# Side-chain substitutions in a minibinder against a FeoA-like protein

The site on this bacterial ferrous iron transporter FeoA-like domain-containing protein poses a mixed chemical problem. It combines a loop bearing proline and leucine, a strand with exposed backbone groups, and scattered charged side chains. A binder has to cover the nonpolar parts while compensating any polar groups it takes out of water.

Target sequence: MTSLDKLSIGDVMTVRELEKNSRVRRRLLDMGITVGAMIKVRGKAPLGDPIEIGVRGYRLTLRKEEASIVLGE

Starting 76-residue minibinder: HRPSRLQRTFIAWLAKYARYAREDGASLRVRRRFGSLLRQLRRARSDRETARIWREAARVIDELIDEVIFIFRPEQ

Structure prediction before any mutation:
Amino acid sequence: MTSLDKLSIGDVMTVRELEKNSRVRRRLLDMGITVGAMIKVRGKAPLGDPIEIGVRGYRLTLRKEEASIVLGE
Amino acid sequence: HRPSRLQRTFIAWLAKYARYAREDGASLRVRRRFGSLLRQLRRARSDRETARIWREAARVIDELIDEVIFIFRPEQ
């Protein structure tokens, strides 16, 4: 299991867990980043922050810190 | 002065977020910050200066994300 921020461009992850007690967890859930969601890494800015992902037909931008709480396979 | 590949890449990313800020109705403060940073980035003369400017730009991107909650784009 790995965190979203460590994936390469083009990788796909199925979300298994969001880090508990994270201050950003609720925001990610509201954006549709839920257990079982499939996420594709669409782009990463130089230095790895921010990261662009595709989820549920949308392209979203996450800060690296936000992506790091998303765990999956 | 000829921009490096790194500098050109950062310019492209920053220009994209400047466009998002305008399209998604970010505050004038945030939009003006992107304009200023883009001008600085285009004038940068080293990869070290480019990286410094980008680190500031990343903080402004964080402000953009806070102001518009989501940056929704259709997949295509």
């Amino acid at each position: 299991m790995t965190s979203l921020d460590k994936l390469s461009i083009g990788d796909v992850m199925t979300v298994r867990e969001l880090e508990k007690n994270s201050r950003v967890r609720r925001r990610l859930l509201d954006m549709g980043i839920t257990v079982g969601a499939m996420i594709k890494v669409r782009g990463k800015a130089p230095l790895g922050d921010p990261i662009e992902i595709g989820v549920r037909g949308y392209r979203l931008t996450l800060r690296k810190e936000e992506a790091s709480i998303v765990l999956g396979e | 002065h000829r921009p490096s590949r790194l500098q050109r890449t950062f310019i492209a990313w920053l220009a994209k977020y400047a466009r998002y800020a305008r399209e998604d109705g970010a505050s004038l403060r945030v939009r003006r910050r992107f304009g200023s940073l883009l001008r600085q980035l285009r004038r940068a003369r080293s990869d070290r200066e480019t990286a410094r400017i980008w680190r500031e730009a990343a903080r402004v991107i964080d402000e953009l994300i806070d102001e518009v909650i989501f940056i929704f784009r259709p997949e295509q």

All structures and outcomes here are computer predictions based on how a model rated the interface, and none was measured. Each variant was made from the best design so far and compared with it.

## Tyr17Trp

Tyr17Trp, in the binder's first helix, scored below the starting design. Tyr17 had rested against target Pro50 and Thr61 and hydrogen-bonded to target Glu52 and Thr61. The variant could not be placed reliably, so its contacts are unknown. Tryptophan is bulkier and lacks the hydroxyl, which probably suited this partly polar spot poorly.

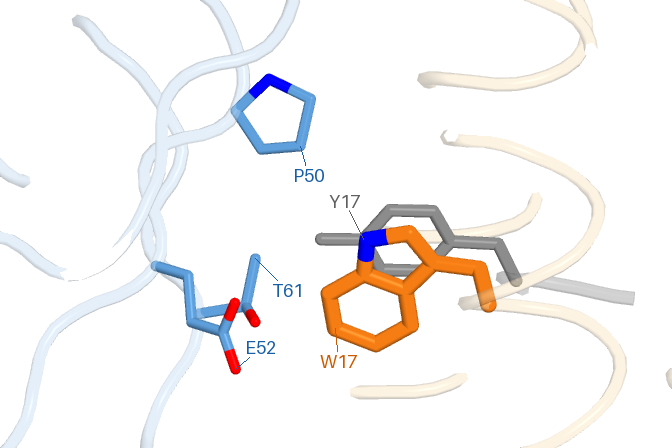
Tyr17Trp beside target Pro50, Glu52 and Thr61, with the old side chain gray, the new one orange and target residues blue. Here and below, any dashes link polar atoms that lie close in one sampled model; the text counts only contacts that most of the models share.

## Phe72Val

With Phe72Val in the binder's strand, the modelled interaction was essentially unchanged. Valine lay against target Tyr58 and Leu60, as phenylalanine had, suggesting that an aromatic ring was not essential. Binder Phe70 gained contact with target Leu28 and Leu62, and binder Ile71 a backbone hydrogen bond with target Thr61, without net benefit. Phe72 stayed.

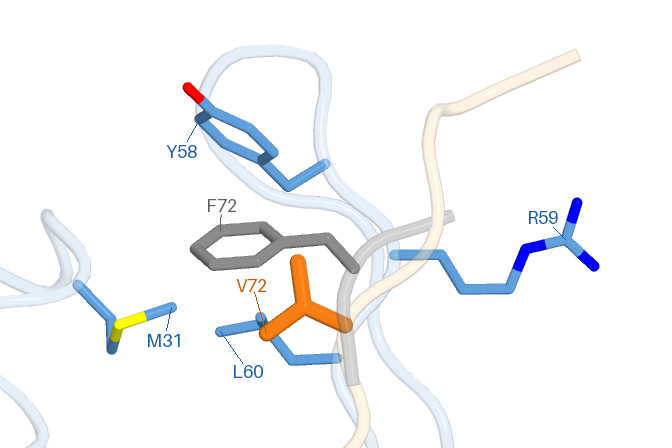
Phe72Val with target Met31, Tyr58, Arg59 and Leu60.

## Glu75Arg

Glu75Arg, in the binder's C-terminal loop, weakened the modelled interaction. The glutamate had formed salt bridges with target Arg42 and Arg59, made a backbone hydrogen bond with target Gly57, and touched target Tyr58. No dependable arrangement emerged for the variant, but placing a positive charge beside those arginines was a likely cause.

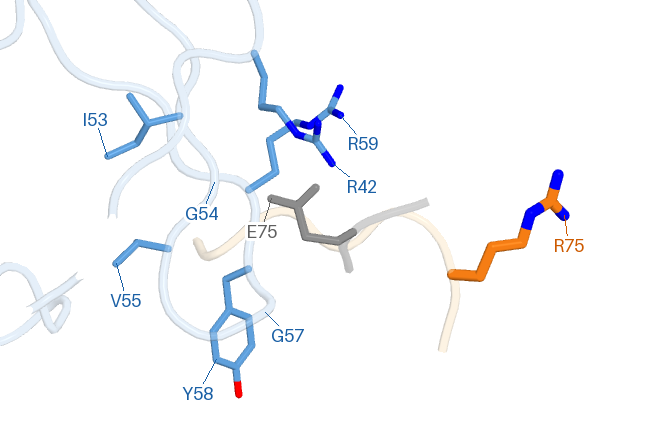
Glu75Arg, overlaid on the earlier design's pose, near target Arg42, Gly57, Tyr58 and Arg59.

## Asp62Ser

Asp62Ser, in the binder's third helix, scored far above the starting design and was carried forward. Aspartate had formed a salt bridge with target Arg63, whereas serine hydrogen-bonded to that arginine and stayed in close contact. The salt bridge passed to binder Asp66, a helical turn away. Binder Trp54 also gained a hydrogen bond to the backbone of target Pro46 and contact with target Leu47.

A small, neutral partner may have let the arginine pair with Asp66 while the helix settled against the target loop. An existing salt bridge is not necessarily the best use of a position.

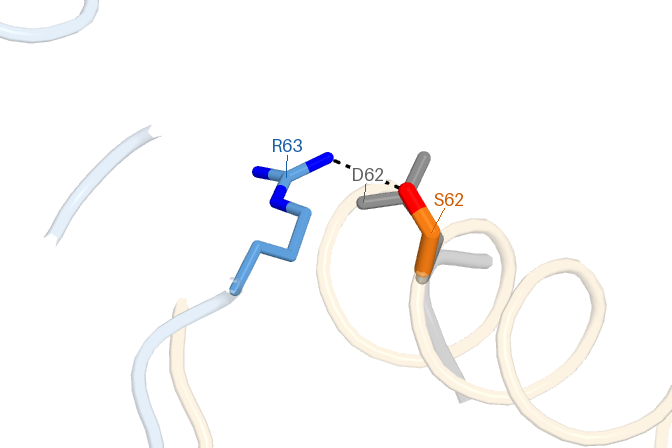
Asp62Ser next to target Arg63.

## Pro74Gln

The modelled interaction became much weaker with Pro74Gln, in the binder's strand. Proline had only grazed target Gly57 and Arg59, and glutamine grazed Gly57 alone, so direct contacts explain little. Farther away, binder Trp54 lost contact with target Ala45 and its hydrogen bond to the backbone of target Asp49, while binder Ser62 lost its packing against target Arg63. Proline's rigid backbone may have helped position the binder.

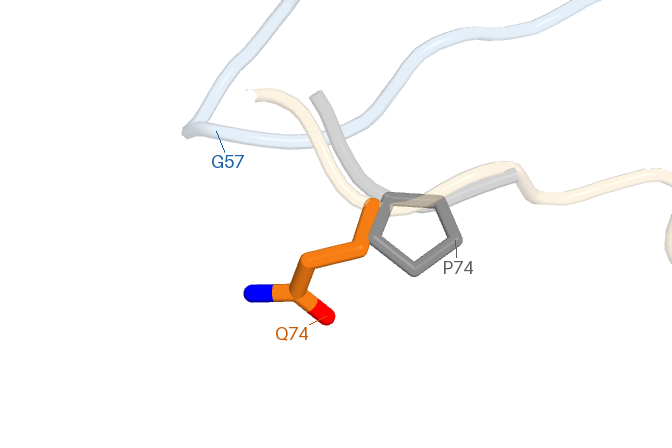
Pro74Gln beside target Gly57.

## Asp66Leu

Asp66Leu, in the binder's third helix, scored far below the best design so far. The salt bridge to target Arg63 disappeared, and leucine offered only a glancing contact with target Arg27. Hydrogen bonds from binder Trp54 and Ile71 to the backbones of target Pro46 and Thr61, respectively, also went. A nonpolar side chain apparently could not make up for the charge pair.

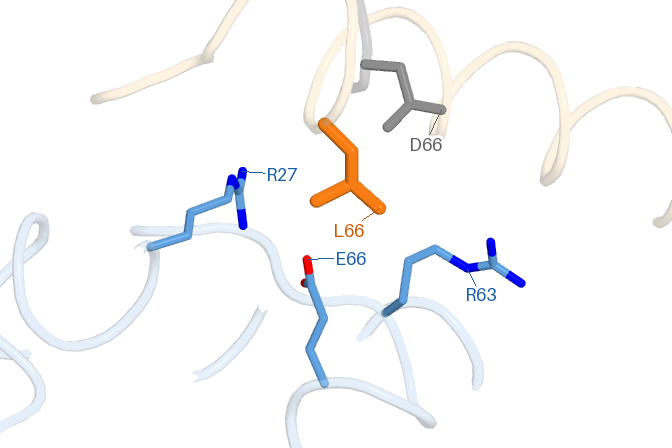
Asp66Leu with target Arg27, Arg63 and Glu66.

## Ala51Leu

Ala51Leu, earlier in the same helix, gave a weaker modelled interaction. Leucine packed against target Leu47, which alanine had scarcely reached. However, binder Phe10 lost its own contact with Leu47, and binder Trp54 lost its hydrogen bond to the backbone of target Asp49. The extra bulk seems to have bought local contact at its neighbours' expense.

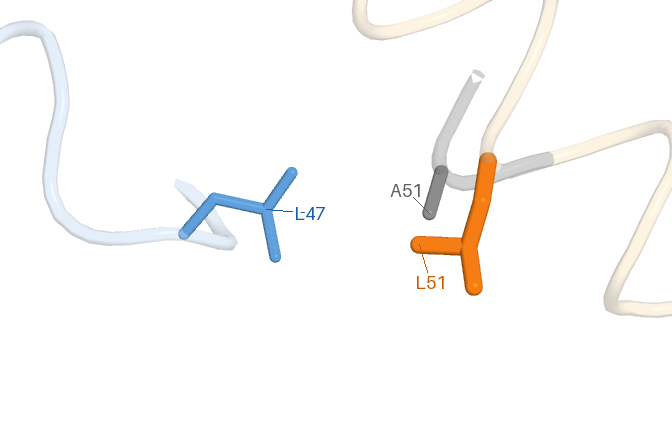
Ala51Leu next to target Leu47.

## Glu75Tyr

The variant with Glu75Tyr in the binder's tail scored far below the best design so far. Tyrosine still lay against target Gly57, but lost the backbone hydrogen bond to it, the salt bridge with target Arg42 and the contact with target Tyr58. The backbone bond between binder Ile71 and target Thr61 went too. Together with Glu75Arg, this suggested that negative charge helped secure the strand's end.

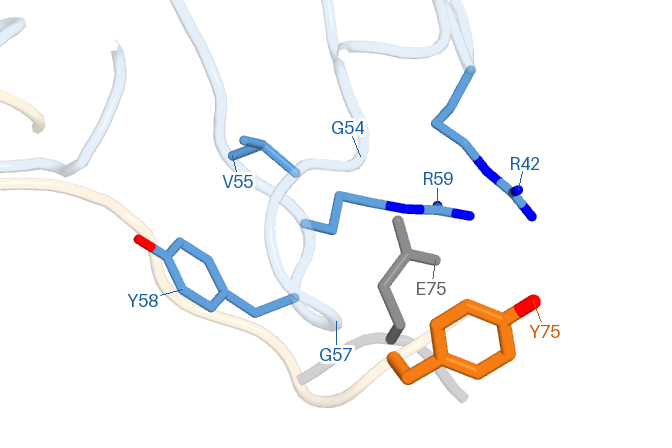
Glu75Tyr among target Arg42, Gly57, Tyr58 and Arg59.

## Lys16Arg

Lys16Arg, in the binder's first helix, sharply weakened the modelled interaction. Both side chains formed a salt bridge with target Glu52, so that contact does not explain the drop. Binder Ser62 traded packing against target Arg63 for a backbone hydrogen bond, and binder Ile71 stopped packing against target Thr61. Accommodating arginine's broader head may have shifted the binder.

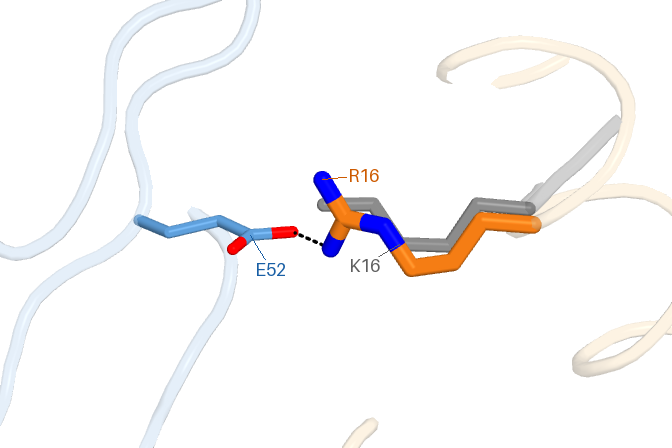
Lys16Arg beside target Glu52.

## Trp13Gln

Trp13Gln, also in the first helix, scored far below the best design so far. The indole had covered target Gly43, Lys44, Ala45, Pro46 and Glu52, and without it the model found no convincing placement. Glycine and alanine leave a shallow surface suited to a broad, flat ring, which flexible, polar glutamine probably could not replace.

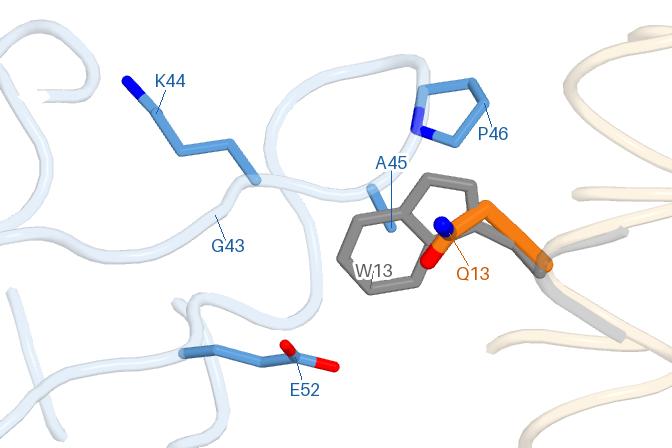
Trp13Gln with target Gly43, Lys44, Ala45, Pro46 and Glu52.

## Ile69Gly

The modelled interaction grew stronger with Ile69Gly, in the loop before the binder's strand, and the substitution was kept. Both residues made a backbone hydrogen bond to target Arg27. Elsewhere, binder Trp54 gained packing against target Pro46, while binder Thr9 and Phe10 lost contact with target Pro46 and Leu47, respectively. Glycine allows backbone angles that isoleucine resists, so it may have eased the turn from helix to strand.

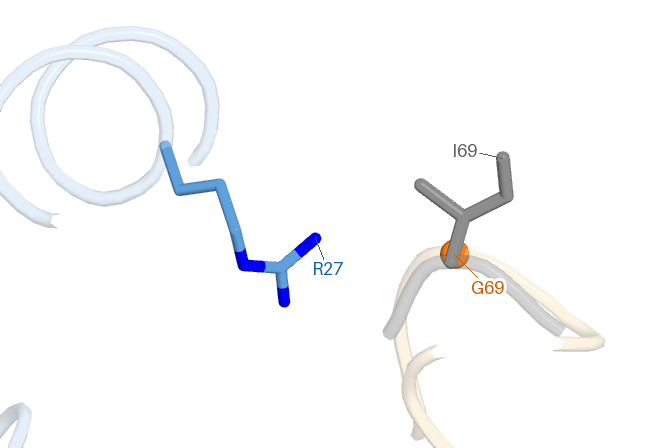
Ile69Gly near target Arg27.

## Phe10Ala

Phe10Ala, in the binder's first helix, scored above the best design so far and joined Ser62 and Gly69. Phenylalanine had leaned on target Pro46, which alanine hardly reached. In its place, binder Leu6 and Thr9 closed onto Pro46, and binder Ala51 met target Leu47. Removing the ring plausibly let the target loop nestle closer to both helices.

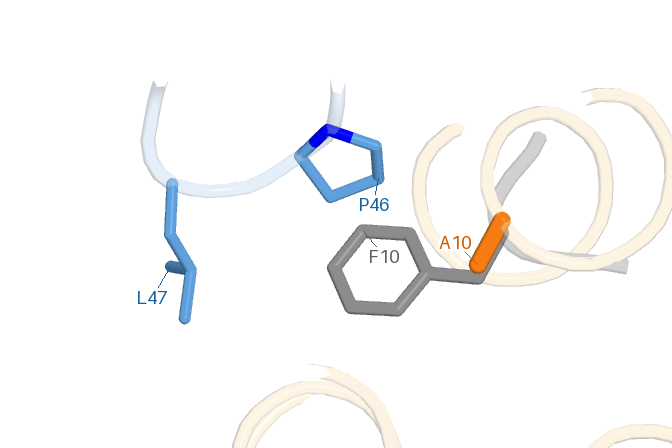
Phe10Ala beside target Pro46 and Leu47.

## Ser62Thr

Ser62Thr, in the binder's third helix, made the modelled interaction weaker. Serine's hydrogen bond to target Arg63 gave way to simple packing, and binder Ala58 lost contact with target Asp49. Threonine retains a hydroxyl, but its extra methyl may have turned that group away or crowded the site. Serine, the smallest residue tried here, remained.

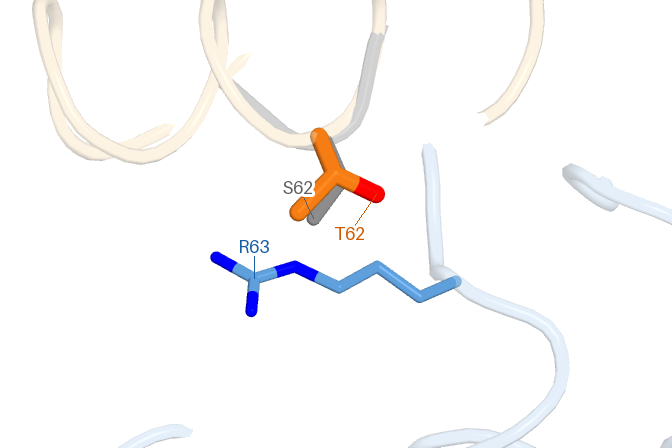
Ser62Thr next to target Arg63.

## Trp54Val

With Trp54Val in the same helix, the variant scored below the best design so far. Valine kept contact with target Pro46 and Leu47, but lost tryptophan's contact with target Ala45 and its hydrogen bonds to the backbones of target Pro46 and Asp49. Binder Trp13 and Tyr17 also let go of target Glu52, as binder Ala51 did of target Leu47. Nonpolar character alone seemed insufficient without the indole's reach and hydrogen-bond donor.

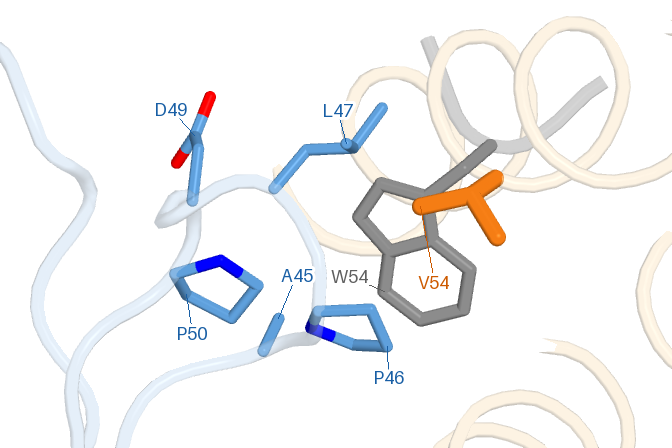
Trp54Val with target Ala45, Pro46, Leu47, Asp49 and Pro50.

## Gly69Ile

Gly69Ile, restoring the binder's original loop residue with Ala10 now present, greatly weakened the modelled interaction. The backbone hydrogen bond to target Arg27 was lost, and isoleucine merely brushed target Arg27 and Met31. Binder Phe70 left Arg27, and binder Ile71 lost its backbone bond and packing with target Thr61, although binder Ile65 gained contact there. Both comparisons at this position favored glycine, consistent with a loop that benefits from backbone freedom.

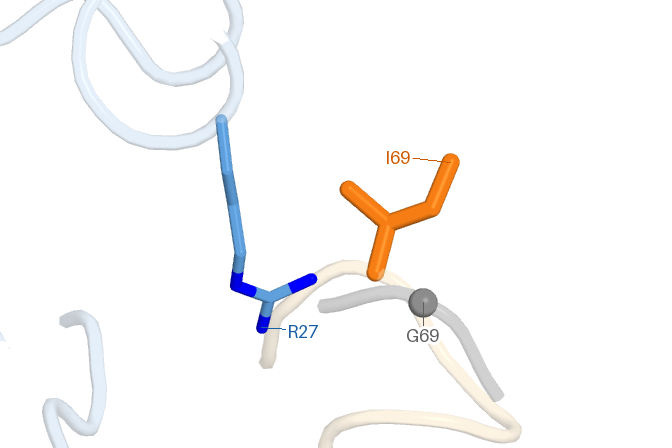
Gly69Ile near target Arg27.

## Asp66Ser

Asp66Ser, in the binder's third helix, scored below the best design so far. The salt bridge with target Arg63 vanished, serine found no lasting partner, and binder Ala58 lost contact with target Asp49. Since neither serine nor leucine matched aspartate, the negative charge was probably what mattered.

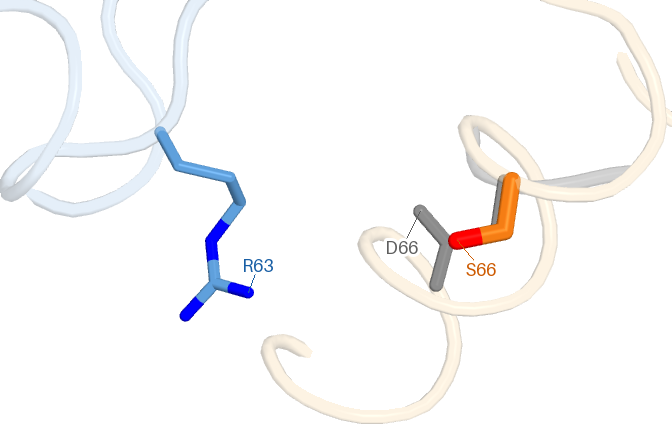
Asp66Ser beside target Arg63.

## The final design and what this target wants

The best design overall carried Phe10Ala, Asp62Ser and Ile69Gly. It scored far above the start, with a confidently predicted interface.

Final sequence: HRPSRLQRTAIAWLAKYARYAREDGASLRVRRRFGSLLRQLRRARSDRETARIWREAARVISELIDEVGFIFRPEQ

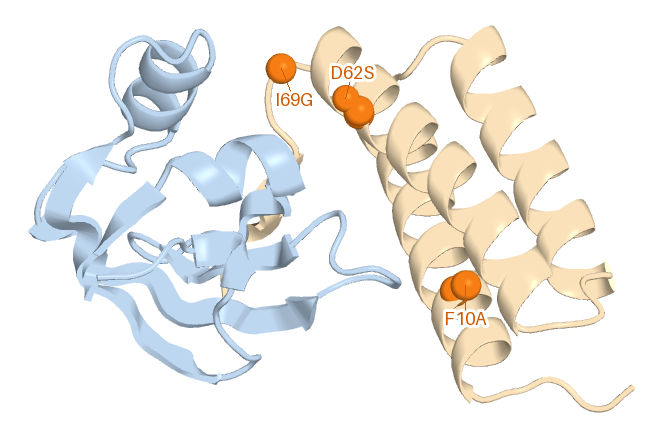
The whole final complex, with the target pale blue, the binder pale orange and side chains that differ from the start as orange spheres.

The predictions favor large aromatics at binder positions 13, 17 and 54: Trp13 over the target stretch from Gly43 to Pro46, Tyr17 bonding to target Glu52 and Thr61, and Trp54 both covering and hydrogen-bonding to the target's Pro46 loop. Beside them, alanine is preferred at binder positions 10 and 51, apparently to leave that loop room.

The favored charge pairs are binder Lys16 with target Glu52, binder Asp66 with target Arg63, and binder Glu75 with target Arg42. Binder Ser62 gives target Arg63 a small, neutral partner as well.

Along the strand, the predictions favor backbone pairing of binder Ile71 and Arg73 with target Thr61 and Arg59, flanked by binder Gly69 and Pro74. Binder position 72 accepts either phenylalanine or valine against target Tyr58 and Leu60.

The predictions argue against crowding the target loop, shrinking the binder's interface tryptophans, or removing its acids at 66 and 75. They also warn against assuming that similar residues are interchangeable, since Tyr17Trp, Lys16Arg and Ser62Thr all weakened the modelled interaction.